The binder covered a surface of RidA, an enamine deaminase from Pseudomonadota, formed by a loop near the N-terminus, a longer loop bearing a phenylalanine, and one face of the following helix. All structures and binding effects here were model predictions, and experiments might show otherwise.

Target: MTKTVIYSPNVTRTKAPHAHAVRTGNLVFVSGCPAYFGEMQLAKGDFPAQMRQCLTNLKNILEEAGSSLEKVVKVNIFLDRRADFDEMNEIYREFFGNDSMQWPARTTVEARLPRKDFLLEIECVAEV

Starting minibinder, 63 residues: GLSKEEEMVALLVRVYKSQDEPNPAIMLKAAEFMLRQQGYSKEERAEVMARLSKALAAIEAAQ

Predicted complex (target, then binder):
Amino acid sequence: MTKTVIYSPNVTRTKAPHAHAVRTGNLVFVSGCPAYFGEMQLAKGDFPAQMRQCLTNLKNILEEAGSSLEKVVKVNIFLDRRADFDEMNEIYREFFGNDSMQWPARTTVEARLPRKDFLLEIECVAEV
Amino acid sequence: GLSKEEEMVALLVRVYKSQDEPNPAIMLKAAEFMLRQQGYSKEERAEVMARLSKALAAIEAAQ
């Protein structure tokens, strides 16, 4: 078996049928992370709080998999509202830094998310 | 303006009030884990948790 299923004890685990991440070889694929904390608490209507929580969840999952934010090679961000794009970038720089030679590849799109109150989800691929 | 701790308490109270079935014990446990995840120091967490506990108790007493 060449895949390892990852769940972080520090990230909310729902009943939806997906892992937090799957590691295969030296790559880890992280599922789209909504901004849940605790027992599915969510900062409704608060984009900066949700963005920070999504990135914190992503970081925790990566670390559980033996990776880190610095090892991320691709990020996909799904926004509920394109108007949040500039604020997204401000907070994104807090986690990924300001050195353009270190930034992962990134796609950002506006999308209808699977739950009404999600303002975003973030998924990524990283090296171990 | 508000301190980092005061802003966090305000956010957590808004989350609590937005819950369909709010429960103080569940919210306090979730808040503590979130603060650790976000790198709050022991002193910062104690400050936030004390204020949050007091705020949640006041909300429930008004019910």

Binder residues Leu12 and Val15 on helix 1, with Met27, Ala30 and Met34 on helix 2, surrounded target Phe37. Polar contacts reached target Gln41, Lys44, Asp46 and Gln53. Each mutant was made from, and compared with, the best design so far.

## Arg14Asn

The predicted interaction with the target benefited from Arg14Asn, which was carried forward. On helix 1, arginine had formed a salt bridge with target Asp46, whereas asparagine made no lasting contact. The contacts did not explain the gain.

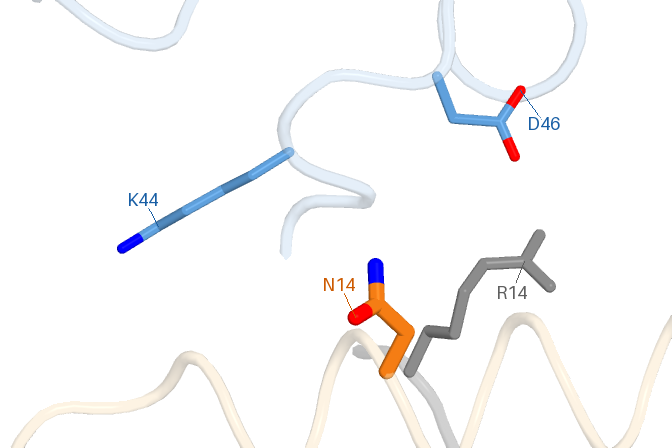
Arg14Asn near target Lys44 and Asp46, with the old side chain gray, the new one orange and target residues blue. In every panel, a dashed line is a polar contact in that particular model; a bond that most other predictions lack is treated as absent in the text.

## Phe33Tyr

Phe33Tyr was predicted to preserve affinity, and phenylalanine stayed. Both rings lay against target Asn10 from helix 2, and tyrosine added a hydrogen bond to it. Perhaps that bond merely repaid the cost of displacing water.

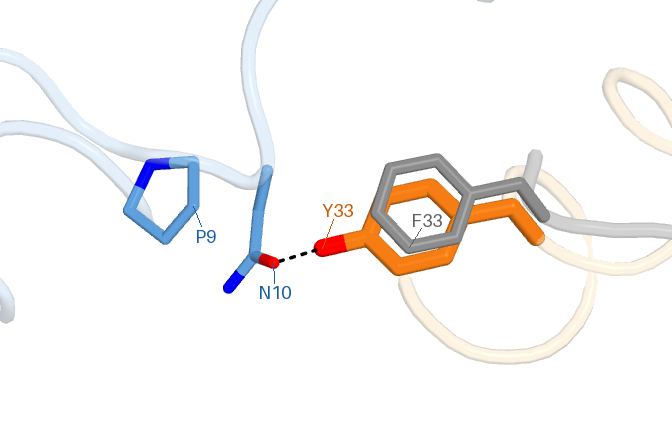
Phe33Tyr beside target Pro9 and Asn10.

## Leu12Met/Gln37Asn

Once Leu12Met/Gln37Asn was introduced, the modelled interaction weakened sharply. Binder Leu12 had touched target Phe37, and binder Gln37 had hydrogen-bonded to the backbone of target Asn10. The mutant could not be placed reliably, and neither the more flexible methionine nor the shorter amide could be blamed separately.

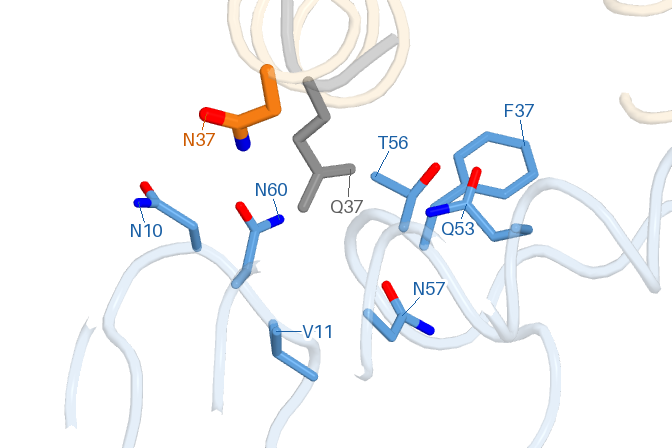
Gln37Asn among target residues including Asn10, Gln53 and Thr56.

## Val15Ile/Met34Phe

Set against the best design so far, Val15Ile/Met34Phe was far inferior in predicted binding. Both original residues had rested on target Phe37, with valine also meeting Gln41, Leu42 and Ala43. The added bulk may have crowded this patch, though no trustworthy complex emerged to show it.

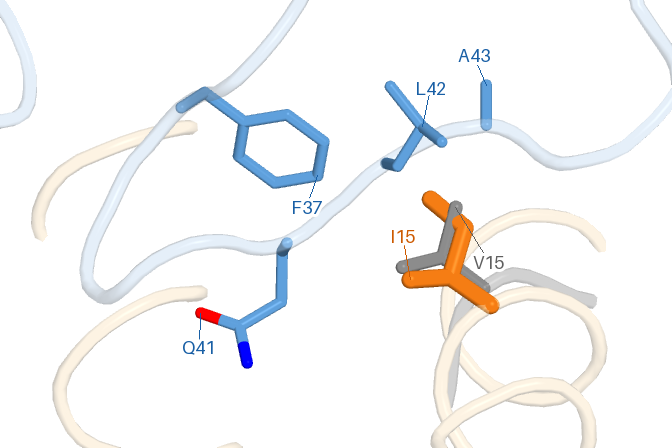
Val15Ile with target Phe37, Gln41, Leu42 and Ala43.

## Phe33Arg/Gln37Tyr

With Phe33Arg/Gln37Tyr, computed binding appeared enhanced, and both replacements were kept. Arginine traded phenylalanine's packing against target Asn10 for a hydrogen bond to the backbone of target Pro9. Tyrosine both hydrogen-bonded to Asn10 and lay against it, where glutamine had bonded to its backbone. Binder Gln38 also gained contact with target Thr56. Neither replacement could take the credit alone.

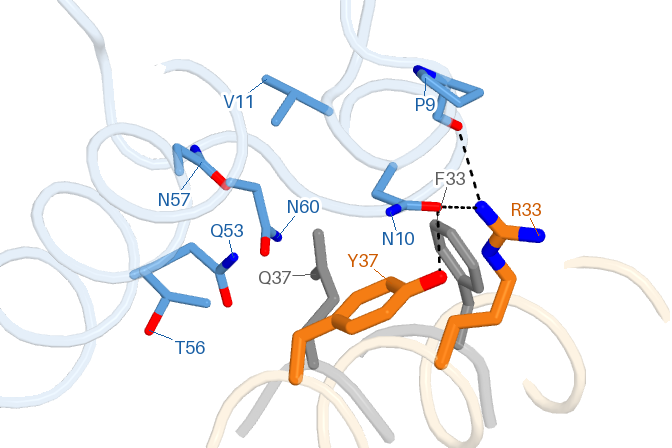
Phe33Arg/Gln37Tyr near target Pro9, Asn10 and Thr56.

## Leu11Tyr

Leu11Tyr severely compromised predicted affinity. Leucine on helix 1 had sat against the small Ala49 of the target helix. The mutant had no dependable placement, possibly because a long, rigid phenol could not fit there.

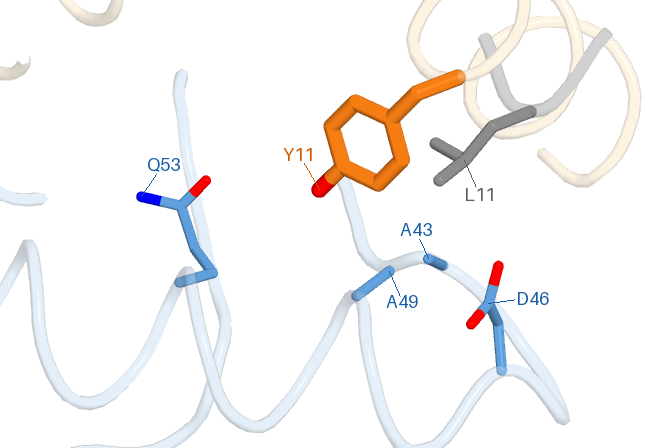
Leu11Tyr with target Ala43, Asp46, Ala49 and Gln53.

## Gln38Glu

The modelled interaction suffered badly with Gln38Glu. Glutamine on helix 2 had hydrogen-bonded to target Gln53 and touched Thr56. Glutamate has nearly the same shape but carries a charge and lacks the amide donor, which may explain why its binding mode was uncertain.

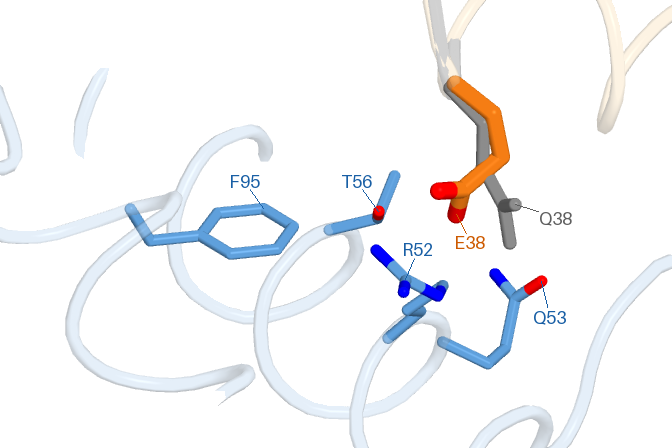
Gln38Glu, laid onto the earlier design's pose, near target Arg52, Gln53 and Thr56.

## Gln19Asn

Gln19Asn was predicted to reduce affinity greatly. From the loop after helix 1, glutamine had lain along target Gln41 and hydrogen-bonded to it. Asparagine only grazed that residue, suggesting that the amide needed the extra methylene to reach its partner.

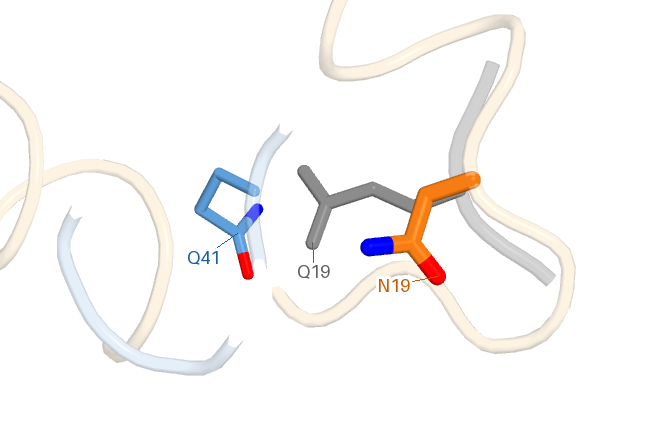
Gln19Asn beside target Gln41.

## Val15Ile/Tyr37Leu

After Val15Ile/Tyr37Leu was introduced, the computed interaction weakened. Isoleucine met the same target residues as valine, while leucine kept tyrosine's packing against target Asn10 without the hydrogen bond. This mutant alone could not show which replacement was responsible.

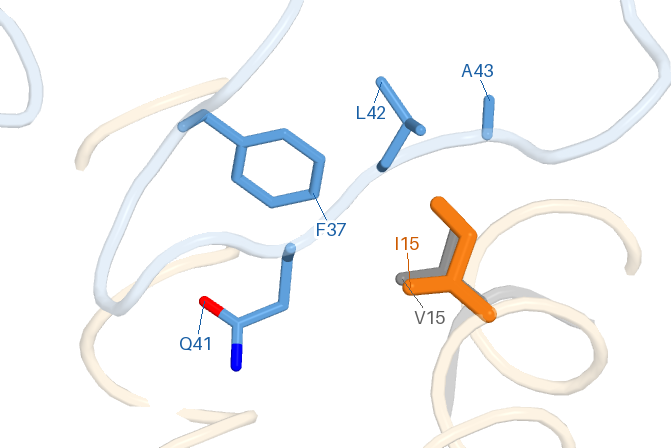
Val15Ile beside target Phe37, Gln41, Leu42 and Ala43.

## Val15Ile

Val15Ile by itself proved far inferior in predicted binding. Valine had nestled among target Phe37, Gln41, Leu42 and Ala43, and one more carbon left no reliable complex. Every mutant containing this isoleucine had lost ground, suggesting a tight site, although the preceding one had accommodated it.

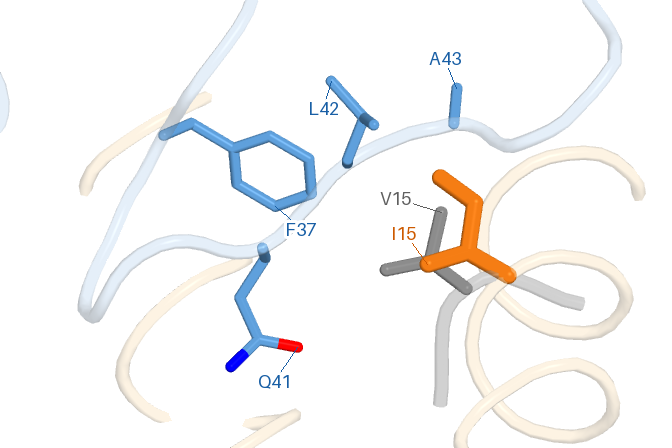
Val15Ile and target loop residues Phe37, Gln41, Leu42 and Ala43.

## Tyr37Val

In the presence of Tyr37Val, modelled binding appeared diminished. Valine still touched target Asn10 but lost the hydrogen bond, and binder Gln38 lost its contact with target Thr56. A short, beta-branched residue may have filled this spot poorly or unsettled helix 2.

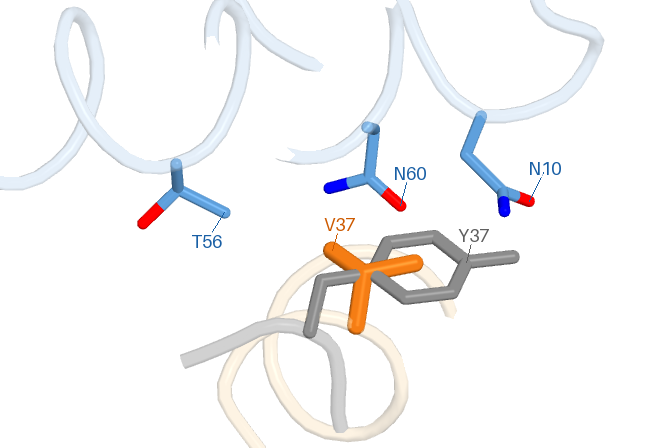
Tyr37Val with target Asn10, Thr56 and Asn60.

## Tyr37Leu

Tyr37Leu boosted predicted affinity and was carried forward. Like valine, leucine lay against target Asn10 without tyrosine's hydrogen bond, so that bond was dispensable. Leucine, however, reaches farther than valine and suits a helix better, which may be why binder Gln38 stayed against target Thr56. The result also pointed to isoleucine as the liability in Val15Ile/Tyr37Leu.

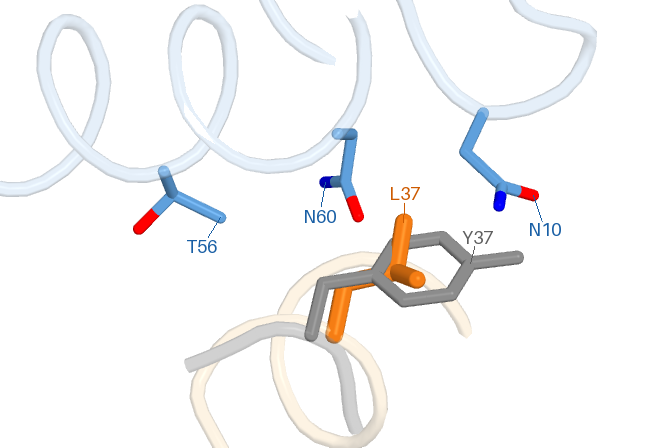
Tyr37Leu with target Asn10, Thr56 and Asn60.

## Ser18Thr/Leu37Gln

The predicted interaction suffered with Ser18Thr/Leu37Gln. At the end of helix 1, threonine retained serine's backbone hydrogen bond and packing with target Lys44. Glutamine exchanged leucine's packing for hydrogen bonds to target Gln53 and the Asn10 backbone. These may have been worth less than the nonpolar contact, though threonine could also have contributed.

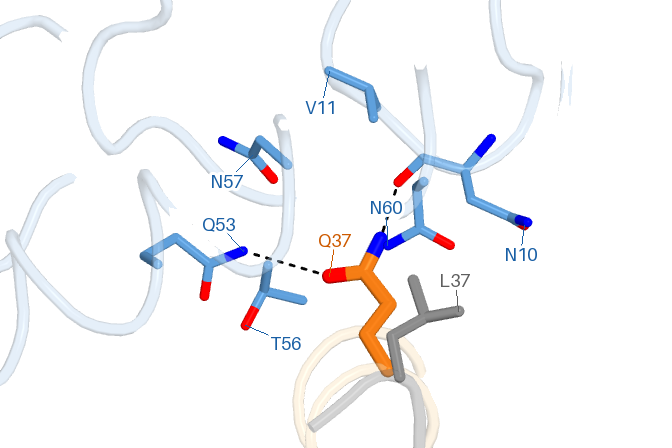
Leu37Gln among target residues including Asn10, Gln53 and Thr56.

## Ile26Ala

Compared with the best design so far, Ile26Ala was predicted to reduce affinity. Isoleucine on helix 2 had leaned on target Glu39, whereas alanine only brushed Gln41. A methyl group was probably too small to cover this part of the loop.

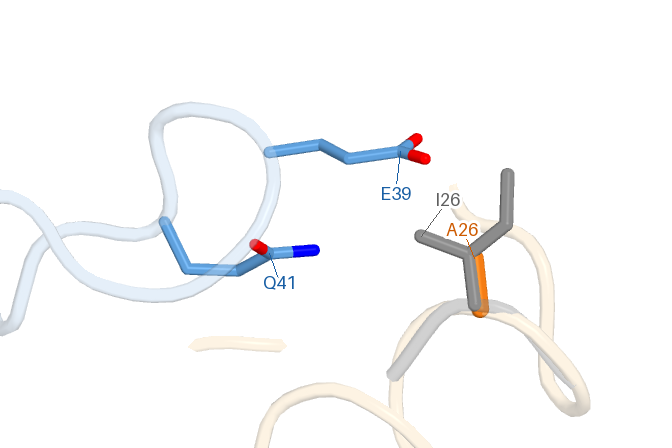
Ile26Ala near target Glu39 and Gln41.

## Leu12Val

Once Leu12Val was in place, the modelled interaction weakened greatly. The shorter valine lost leucine's contact with target Phe37. Binder Met27 also came away from that ring, and binder Gln19 stopped packing against target Gln41, suggesting that leucine helped seat the wider interface.

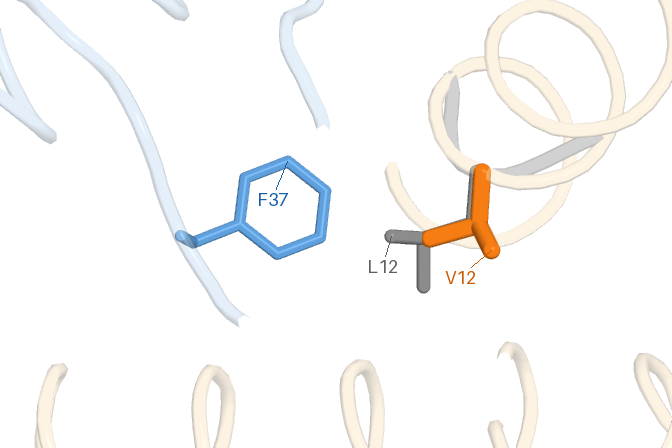
Leu12Val beside target Phe37.

## Ser18Ala/Leu37Phe

Against the best design so far, Ser18Ala/Leu37Phe was inferior in computed binding. Alanine kept the backbone hydrogen bond and packing with target Lys44, and phenylalanine, like leucine, touched target Asn10. The unchanged contacts left the loss unexplained.

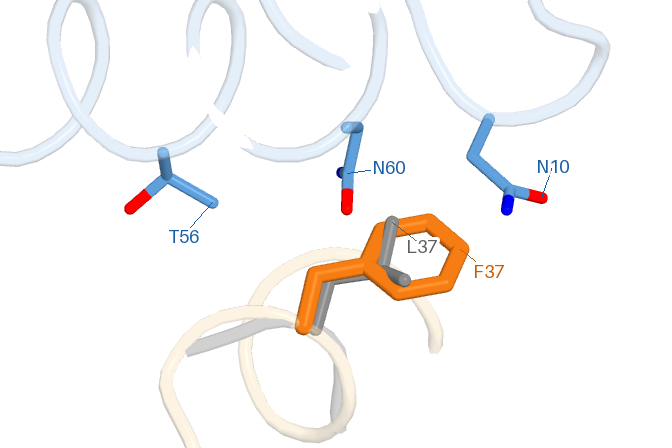
Leu37Phe with target Asn10, Thr56 and Asn60.

## Leu37Lys

With Leu37Lys, predicted binding appeared greatly diminished. Leucine had rested against target Asn10, but the lysine mutant found no convincing placement. Its charge may have been poorly compensated among neutral target side chains.

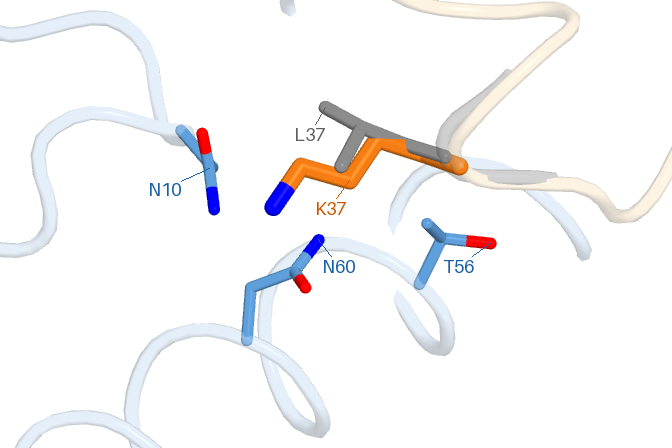
Leu37Lys, laid onto the earlier design's pose, near target Asn10, Thr56 and Asn60.

## Val15Arg/Gln38Thr

Val15Arg/Gln38Thr severely compromised expected affinity. Arginine brought bulk and charge to valine's site beside target Phe37, while threonine was probably too short to reproduce glutamine's bond to target Gln53. The complex was too uncertain to interpret, and either replacement could have been responsible.

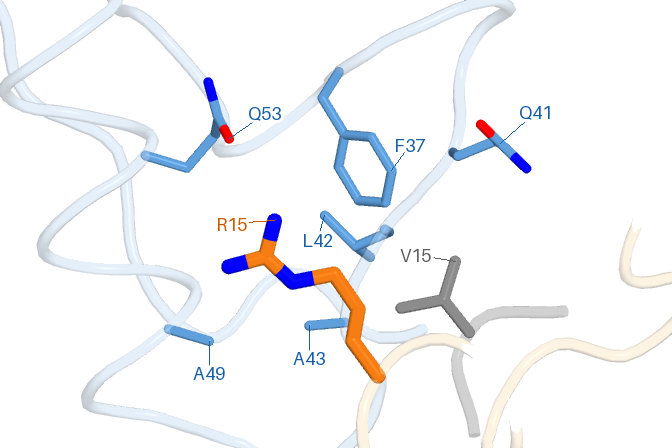
Val15Arg among target residues including Phe37, Gln41, Leu42 and Ala43.

## Val15Thr/Ser18Gln

The computed interaction suffered with Val15Thr/Ser18Gln. Threonine kept valine's contacts with target Phe37 and Gln41 but lost Leu42 and Ala43, while glutamine preserved serine's contacts with target Lys44. Swapping a valine methyl for a hydroxyl seemed the likelier cause, though it was not tested alone.

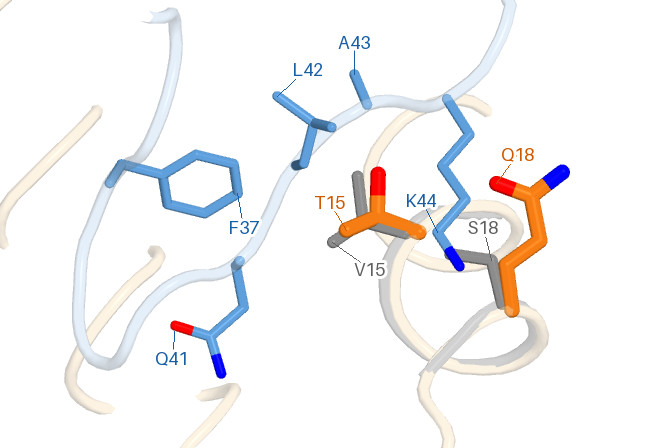
Val15Thr/Ser18Gln with target Phe37, Gln41, Leu42, Ala43 and Lys44.

## The resulting design

The overall best carried Arg14Asn/Phe33Arg/Gln37Leu. It was predicted to bind far better than the starting design, and its interface was modelled with confidence.

Final sequence: GLSKEEEMVALLVNVYKSQDEPNPAIMLKAAERMLRLQGYSKEERAEVMARLSKALAAIEAAQ

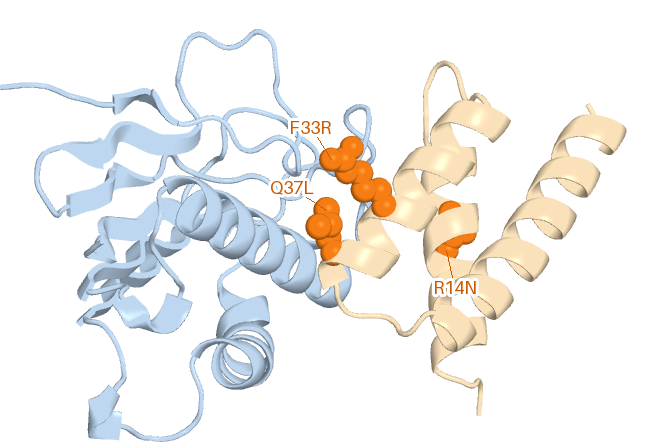
The whole final complex, with the target pale blue, the binder pale orange and side chains that differ from the start as orange spheres.

## What this target wanted

The predictions favored a closely fitted nonpolar patch around target Phe37, with leucine at binder position 12 and valine at 15, supported by Met27, Ala30 and Met34, which were never varied alone. On the flanks, they preferred binder Leu11 to tyrosine against target Ala49, and binder Ile26 to alanine against target Glu39.

Among polar contacts, they favored glutamine at binder position 19, long enough to reach target Gln41, and neutral glutamine at 38, against target Gln53 and Thr56. Binder Ser18 made a backbone hydrogen bond with target Lys44 that survived every replacement, though none of those paired mutants improved. Near target Pro9 and Asn10, the preferred design had leucine at 37 and arginine at 33, the latter never assessed separately. At binder position 14, asparagine outperformed a salt-bridging arginine.

The predictions argued against shortening binder residues 12, 19 or 26, enlarging 11 or 15, and placing lysine at 37 or glutamate at 38. Overall, they favored side chains of fitting size and shape more consistently than added hydrogen bonds.